The target, a BRCT domain-containing protein from Bilophila, poses a problem of mixed chemistry. Its surface combines a proline-rich loop, exposed backbone groups, nonpolar side chains and scattered charges, and a binder must make up for the water it displaces from each. Every structure and outcome here is computed, and none is measured.

Target sequence: MHEQQTISREDPMFDHVESIDFSATFCFTGEFAFGDRKACEQATAQLGATVKPRPVKTGKCYVVVGTLSNPQWRSKSSGSKIDGAIASRAAGCKTFIIYEDDWAEALLDCQKARGIQPAPRFAPPRPVKNVYFLMPPQDLPTLRLAIENAGAKVRARFSPNVDCLVVPDGVSLTEEGLYCFPNVGPDTVGGLLDAVSDGRAVGEETFRECFI

Starting minibinder, 64 residues: MVRLFTMSFEDPDLYLATLIDGDQVAWIWVKKTKDGIKYIISGNPDERLARIARRVLRRMLEAQ

In silico complex, binder last:
């Protein structure tokens, strides 16, 4: 049995500062429960902060670590930013490594104090306009009506414009798994893999719950 | 590294979050109904991704 954890606030890498200075420079690393990275960056910049893709050594710099980040960070690109921040802090730079929830709480306090309406925590959900079924069910005509009432259309052919790729449950979403379907070939598999990689695929059972 | 995607339908009030970690996937579906909030976590996540999905679900439910 392998052990799996999100990053703990108690990890010794974290600084526990009394306050967070939103005029400083911020760098976001890892994955965030608050929202996507762009939402984190935009909300912080709205308060006057400078947002950089990597930590800086001049001036005050906060490195915000997402709570969804893998504990094995030292073997990932997120770990490179954290290692760099630790090195800068050890060298005497004003570099602070802070836990996502501490940043998020300070952000909300600052927005409230300034009368700023908080931005949505996630990017606006991508509206689904084009649905494609990898394996069309026998009750597709009934399901099509429900999908159309929800503002989308069911497409007969896959294209890059498909926003929601419905896949049978239990299917491996790898190239090998996709080739198991009769409508998948060399001309289409790449686009299907792109859709999976872009988070556009959804399991059929979960999808149907939305309309029944 | 876990990637998070969201999508919605115009009607009904549905939210989907998709979490991808390599070749693992978890789907979180939240539906606001008159009887309360329904949710489903599905896909084929390992234990680590499943824990992450439950944390994301908690955040989504708090936003309701």
């Amino acid at each position: 049995m392998h052990e799996q954890q999100t990053i703990s606030r108690e990890d010794p890498m974290f600084d526990h500062v009394e306050s967070i200075d939103f005029s400083a420079t911020f760098c976001f690393t890892g994955e965030f429960a608050f929202g996507d990275r762009k939402a984190c960056e935009q909300a912080t910049a709205q308060l006057g902060a400078t947002v950089k893709p990597r930590p800086v050594k001049t001036g005050k710099c906060y490195v915000v670590v997402g709570t969804l980040s893998n504990p094995q960070w030292r073997s990932k690109s997120s770990g490179s930013k954290i290692d760099g921040a630790i090195a800068s802090r050890a060298a005497g730079c004003k570099t602070f490594i802070i836990y996502e929830d501490d940043w998020a709480e300070a952000l909300l306090d600052c927005q409230k104090a300034r009368g700023i309406q908080p931005a949505p925590r996630f990017a606006p959900p991508r509206p689904v306009k084009n649905v494609y079924f990898l394996m069309p069910p026998q009750d597709l005509p009934t399901l099509r009506l429900a999908i159309e009432n929800a503002g989308a259309k069911v497409r007969a052919r896959f294209s890059p414009n498909v926003d929601c790729l419905v896949v049978p449950d239990g299917v491996s979403l790898t190239e090998e798994g996709l080739y198991c379907f009769p409508n998948v070939g060399p001309d289409t598999v790449g686009g299907l893999l792109d859709a999976v990689s872009d988070g556009r695929a959804v399991g059929e059972e979960t999808f149907r719950e939305c309309f029944i | 590294m876990v990637r998070l995607f969201t999508m919605s339908f115009e009607d009904p009030d549905l939210y989907l979050a998709t979490l991808i970690d390599g070749d693992q996937v978890a789907w979180i579906w939240v539906k606001k109904t008159k009887d309360g909030i329904k949710y489903i976590i599905s896909g084929n996540p390992d234990e680590r991704l499943a824990r992450i999905a439950r944390r994301v679900l908690r955040r989504m439910l708090e936003a309701q």

## Variant 1: Phe9Met and Arg55Asp

Should the binder carry Phe9Met and Arg55Asp, its predicted affinity falls. Binder Phe9, on strand 1, sits among target Val128, Ala150, Phe207 and Phe211, while helix residue Arg55 meets target Leu68. The variant has no reliable placement. Losing a ring from a nonpolar patch is a plausible cost, but either mutation could be responsible.

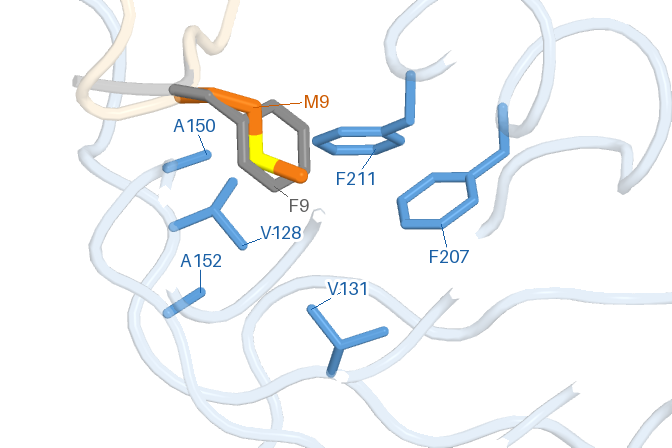
Phe9Met overlaid on the earlier pose near target Val128 and Phe211, with the old side chain gray, the new orange and target residues blue. Here and below, any dashes link polar atoms that lie close in one sampled model; only those that persist from model to model count as bonds in the text.

## Variant 2: Asp46Glu and Glu47Arg

Prediction places Asp46Glu with Glu47Arg about level with the starting design, which is retained. Both positions, where a binder loop enters the helix, lack lasting target contacts before and after, which may explain why even a charge reversal is tolerated.

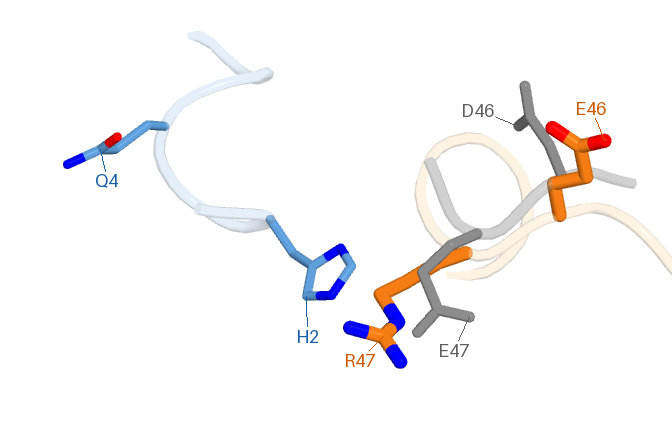
Asp46Glu and Glu47Arg with target His2 and Gln4.

## Variant 3: Ser8Asp

Ser8Asp against this target: a predicted impairment. Binder Ser8 rests on target Pro125 and forms backbone hydrogen bonds with target Arg126 and Val128. The aspartate variant cannot be positioned with confidence. A carboxylate is costly to strip of water and may disturb this close backbone pairing.

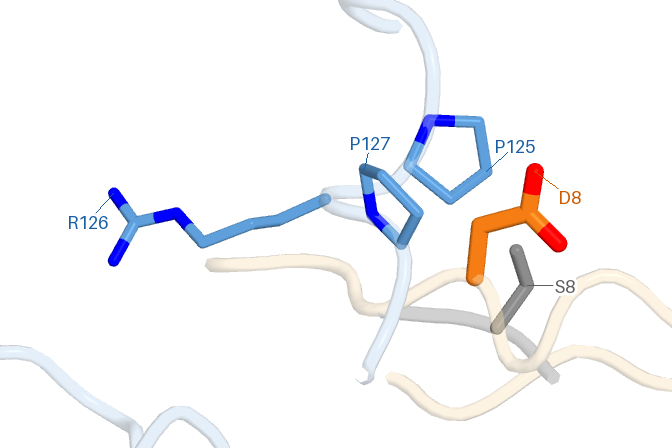
Ser8Asp overlaid on the earlier pose beside target Pro125, Arg126 and Pro127.

## Variant 4: Met7Arg

Met7Arg appears to impair modelled binding. On binder strand 1, methionine lies against target Val128, Cys164 and Arg200, whereas arginine yields no dependable pose. The site probably suits a flexible nonpolar chain better than a positive charge beside the target's own arginine.

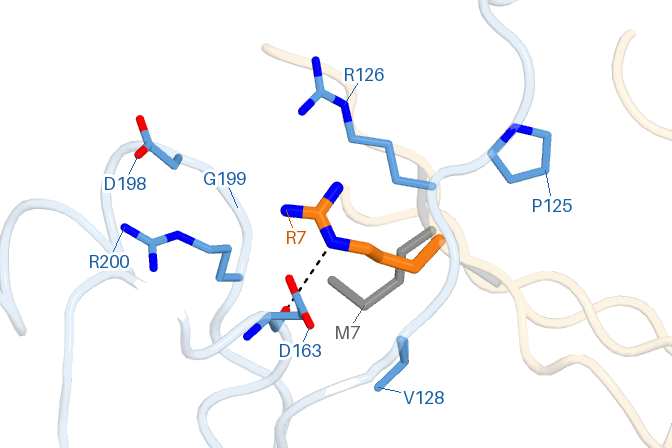
Met7Arg with target Arg126, Val128 and Arg200.

## Variant 5: Asp11Lys

Assuming the binder acquires Asp11Lys, the complex is expected to be more stable, and this becomes the best design so far. The loop aspartate only grazes target Ala150, and lysine grazes target Asn149 and Ala150. Binder Glu10 even loses its backbone hydrogen bond to that alanine, so the contacts do not explain the gain.

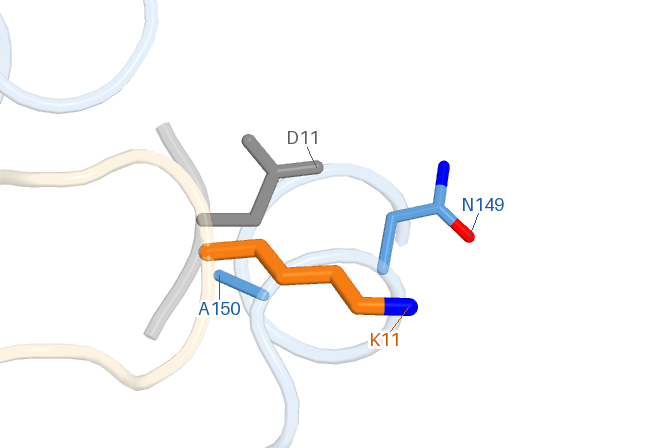
Asp11Lys with target Asn149 and Ala150.

## Variant 6: Leu4Phe and Glu47Asp

The variant with Leu4Phe and Glu47Asp is predicted to bind less tightly than the best design so far. Binder Leu4, on strand 1, touches target Phe122, while binder Glu47 has no regular partner. No trustworthy pose emerges. Crowding by the larger ring is possible, though its effect is not isolated.

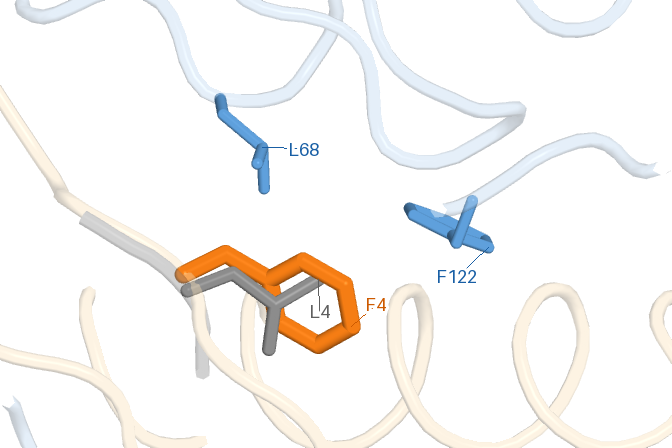
Leu4Phe overlaid on the earlier pose near target Leu68 and Phe122.

## Variant 7: Met7Arg and Trp29Lys

Should the binder carry Met7Arg and Trp29Lys, its computed affinity falls sharply. Binder Met7 nestles against target Val128 and Cys164, and Trp29, on strand 3, covers target Cys210. With both charged, the binder's placement is uncertain. Met7Arg was already unfavorable alone, and removing the indole may add to the damage.

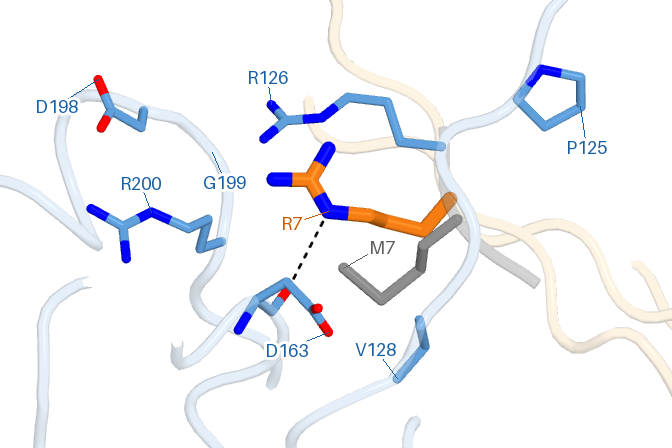
Met7Arg with target Val128, Asp163 and Arg200.

## Variant 8: Leu14Tyr and Val56Tyr

Modelling places Leu14Tyr with Val56Tyr below the best design so far. Binder Leu14, on strand 2, contacts target Cys210, and helix residue Val56 skims target Ala33. The variant finds no convincing pose, perhaps because one or both sites cannot house a larger, hydroxyl-bearing ring.

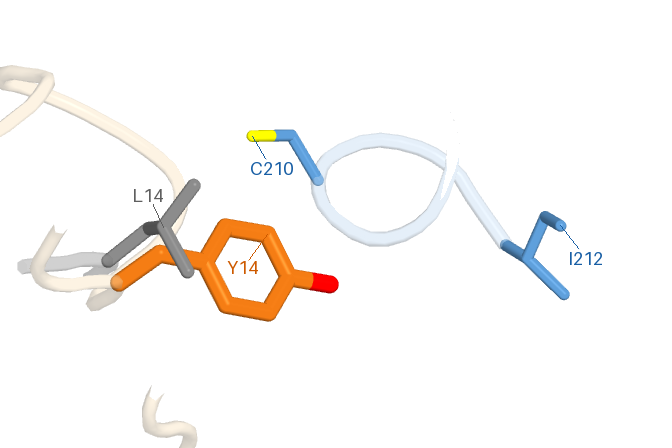
Leu14Tyr overlaid on the earlier pose near target Cys210 and Ile212.

## Variant 9: Ile20Thr and Lys31Arg

Ile20Thr with Lys31Arg: a large predicted impairment. On the binder's sheet, Ile20 brushes target Val196 and Gly199, and Lys31 brushes target Cys210 and Ile212. The variant cannot be placed reliably, and such light contacts do not account for so large a loss.

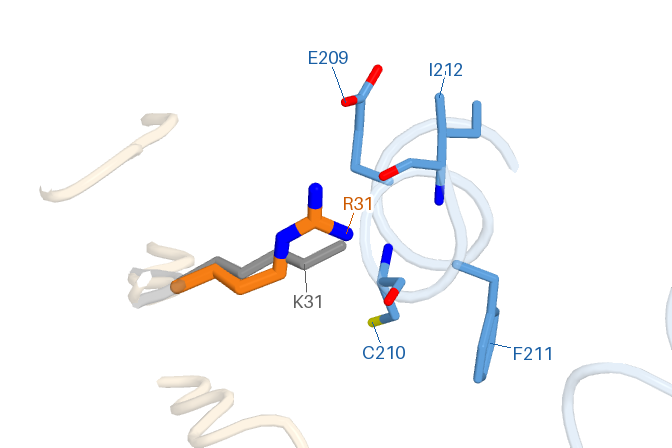
Lys31Arg overlaid on the earlier pose near target Glu209, Cys210 and Ile212.

## Variant 10: Ile40Ser and Arg55Glu

Ile40Ser with Arg55Glu appears to improve predicted binding greatly, and both are carried forward. On binder strand 4, Ile40 has no persistent partner, while serine lightly touches target Glu209. Binder Arg55 hydrogen-bonds to target Thr67 and Tyr99 and forms a salt bridge with target Asp101. Glutamate gives these up and sits near that same negative charge.

Locally this looks unfavorable, so the benefit may lie elsewhere. Binder Met7, Pro12 and Trp27 gain packing against target Val202, Phe211 and Thr206 respectively, although binder Phe9 loses some. Neither mutation can be credited alone.

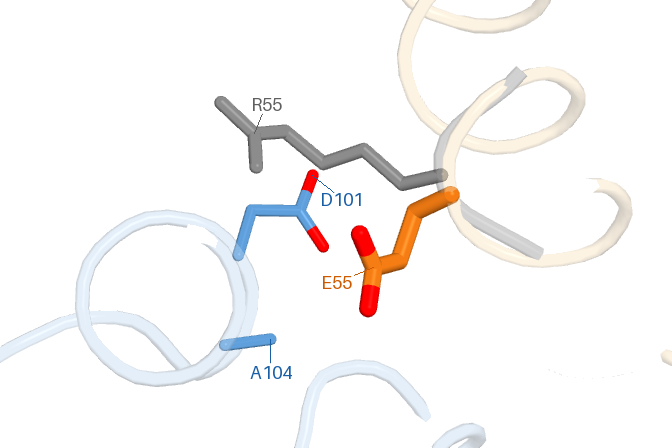
Arg55Glu near target Asp101 and Ala104, with the old binder overlaid on the new pose.

## Variant 11: Leu4Phe and Met7Leu

Assuming the binder acquires Leu4Phe and Met7Leu, the modelled complex is less stable. Binder position 4 trades target Leu68 for Phe122. At position 7, leucine keeps target Arg126 and Val128 but loses Cys164, Arg200 and Val202, suggesting that a branched chain lacks methionine's reach. Leu4Phe, now present in two unfavorable pairs, may also contribute.

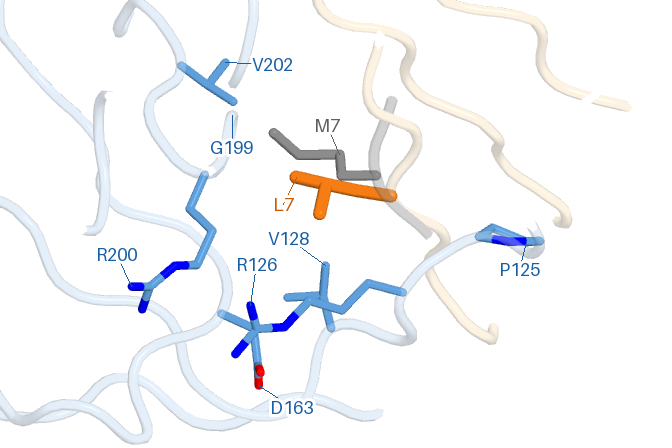
Met7Leu with target Val128, Arg200 and Val202.

## Variant 12: Val2Ala and Arg3Gly

The variant with Val2Ala and Arg3Gly is expected to bind less tightly than the best design so far. Binder position 2 has no consistent contact either way. Binder Arg3 hydrogen-bonds to the backbone of target Ser197; with glycine, the bond disappears and the binder sits differently. Glycine's flexibility may also loosen strand 1.

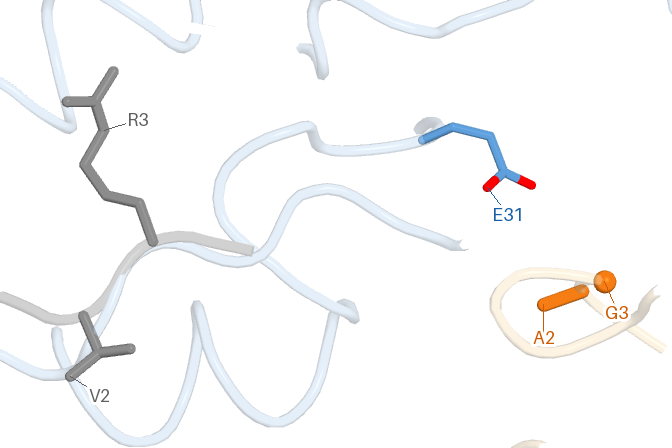
Val2Ala and Arg3Gly with target Glu31, the old binder overlaid on the new pose.

## Variant 13: Ile52Tyr and Arg59Tyr

Should the binder carry Ile52Tyr and Arg59Tyr, its predicted affinity rises, and both are kept. The old helix residues make only glancing contacts. In a shifted pose, binder Tyr52 lies against target Gln117 and Pro120, and binder Tyr59 against target Pro120 and Phe122. Binder Val56 also reaches that proline. Aromatic faces pack well on proline and phenylalanine rings, which probably helps the helix engage this loop.

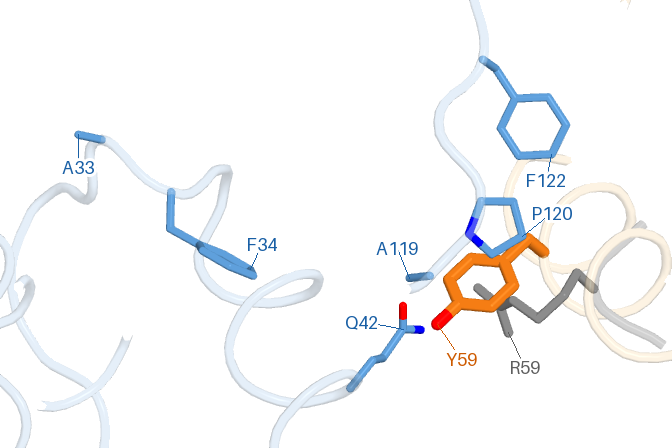
Arg59Tyr with target Ala33, Pro120 and Phe122.

## Variant 14: Trp27Asn and Tyr59Leu

Prediction puts Trp27Asn with Tyr59Leu far below the best design so far. Binder Trp27, on strand 3, hydrogen-bonds to the backbone of target Ala201 and spreads across it, Val202, Gly203 and Thr206. Asparagine bonds to the target's Gly203 backbone instead and packs only against Val202 and Thr206. Binder Leu59 keeps the tyrosine's partners, so the lost indole surface is the likelier, though unproven, cause.

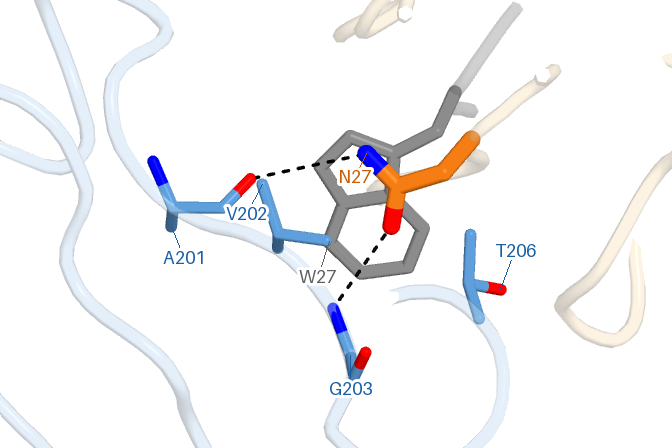
Trp27Asn with target Ala201, Val202, Gly203 and Thr206.

## Variant 15: Pro12Ser

Pro12Ser against this target: a probable wash in predicted binding, and it is not kept. The loop proline has no steady partner at this stage, whereas serine meets target Ala150. Elsewhere, binder Arg48 gains a salt bridge with target Glu31, while binder Lys31 loses hydrogen bonds to the backbone of target Glu209 and Ile212. Gains and losses may cancel.

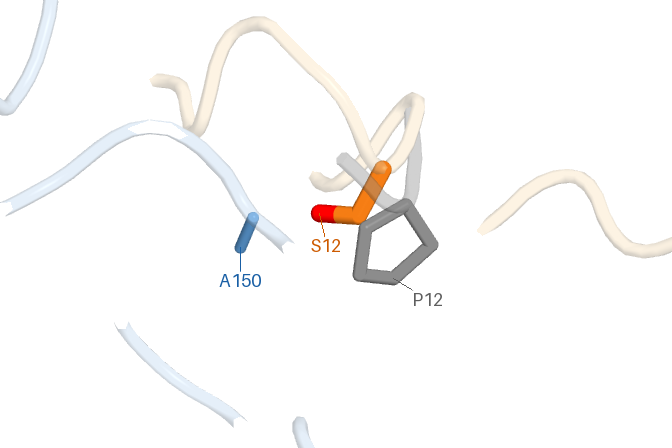
Pro12Ser near target Ala150, with the old binder overlaid on the new pose.

## Variant 16: Phe9Trp and Leu16Val

Phe9Trp with Leu16Val appears to impair computed binding severely. At binder position 9, tryptophan keeps target Val128 and Phe211 but exchanges Ala150 and Ala152 for Cys164, Phe207 and Cys210. Position 16, on strand 2, moves from target Val202 to Thr206. The binder shifts, and its Arg3, Leu4 and Phe5 lose contacts with target Ser197, Phe122 and Asp198 respectively. Resizing these side chains may pry away the start of strand 1.

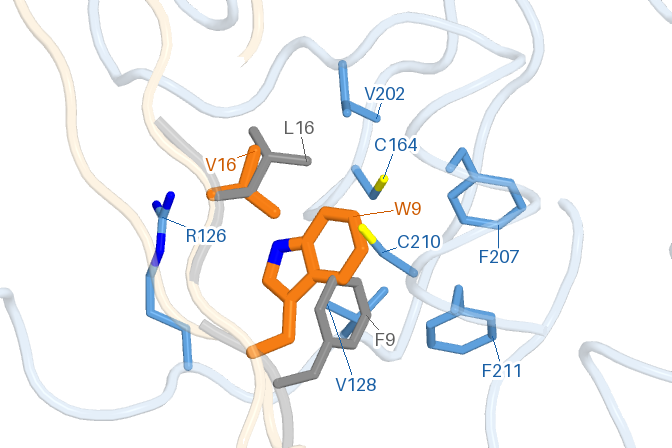
Phe9Trp and Leu16Val near target Val128, Val202 and Phe211, with the old binder overlaid on the new pose.

## What the predictions favor

The best design overall is variant 13, which carries Asp11Lys, Ile40Ser, Ile52Tyr, Arg55Glu and Arg59Tyr. It is predicted to bind far better than the start, with a confidently modelled interface.

Final sequence: MVRLFTMSFEKPDLYLATLIDGDQVAWIWVKKTKDGIKYSISGNPDERLARYAREVLRYMLEAQ

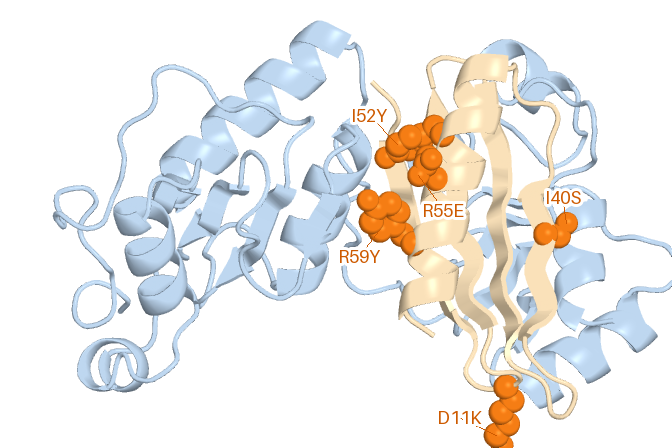
The final complex, with the target pale blue, the binder pale orange and side chains that differ from the start as orange spheres.

The predictions favor a binder whose Thr6 and Ser8 pair their backbone with target Arg126 and Val128, supported by leucine at position 4, a long nonpolar methionine at 7 and phenylalanine at 9. Binder Arg3 and Lys31 supply hydrogen bonds to target backbone. Across the sheet, leucines at 14 and 16 and tryptophans at 27 and 29 cover the surface around target Val202 and Cys210. On the helix, tyrosines at 52 and 59 together suit the loop around target Pro120. Binder Lys11, and Ser40 paired with Glu55, are favored for less evident reasons.

The predictions argue against arginine at binder position 7 and aspartate at 8. Paired mutations also caution, less directly, against glycine at 3, arginine at 31, resizing the nonpolar side chains of the sheet's contact face, and replacing either tryptophan with a polar residue.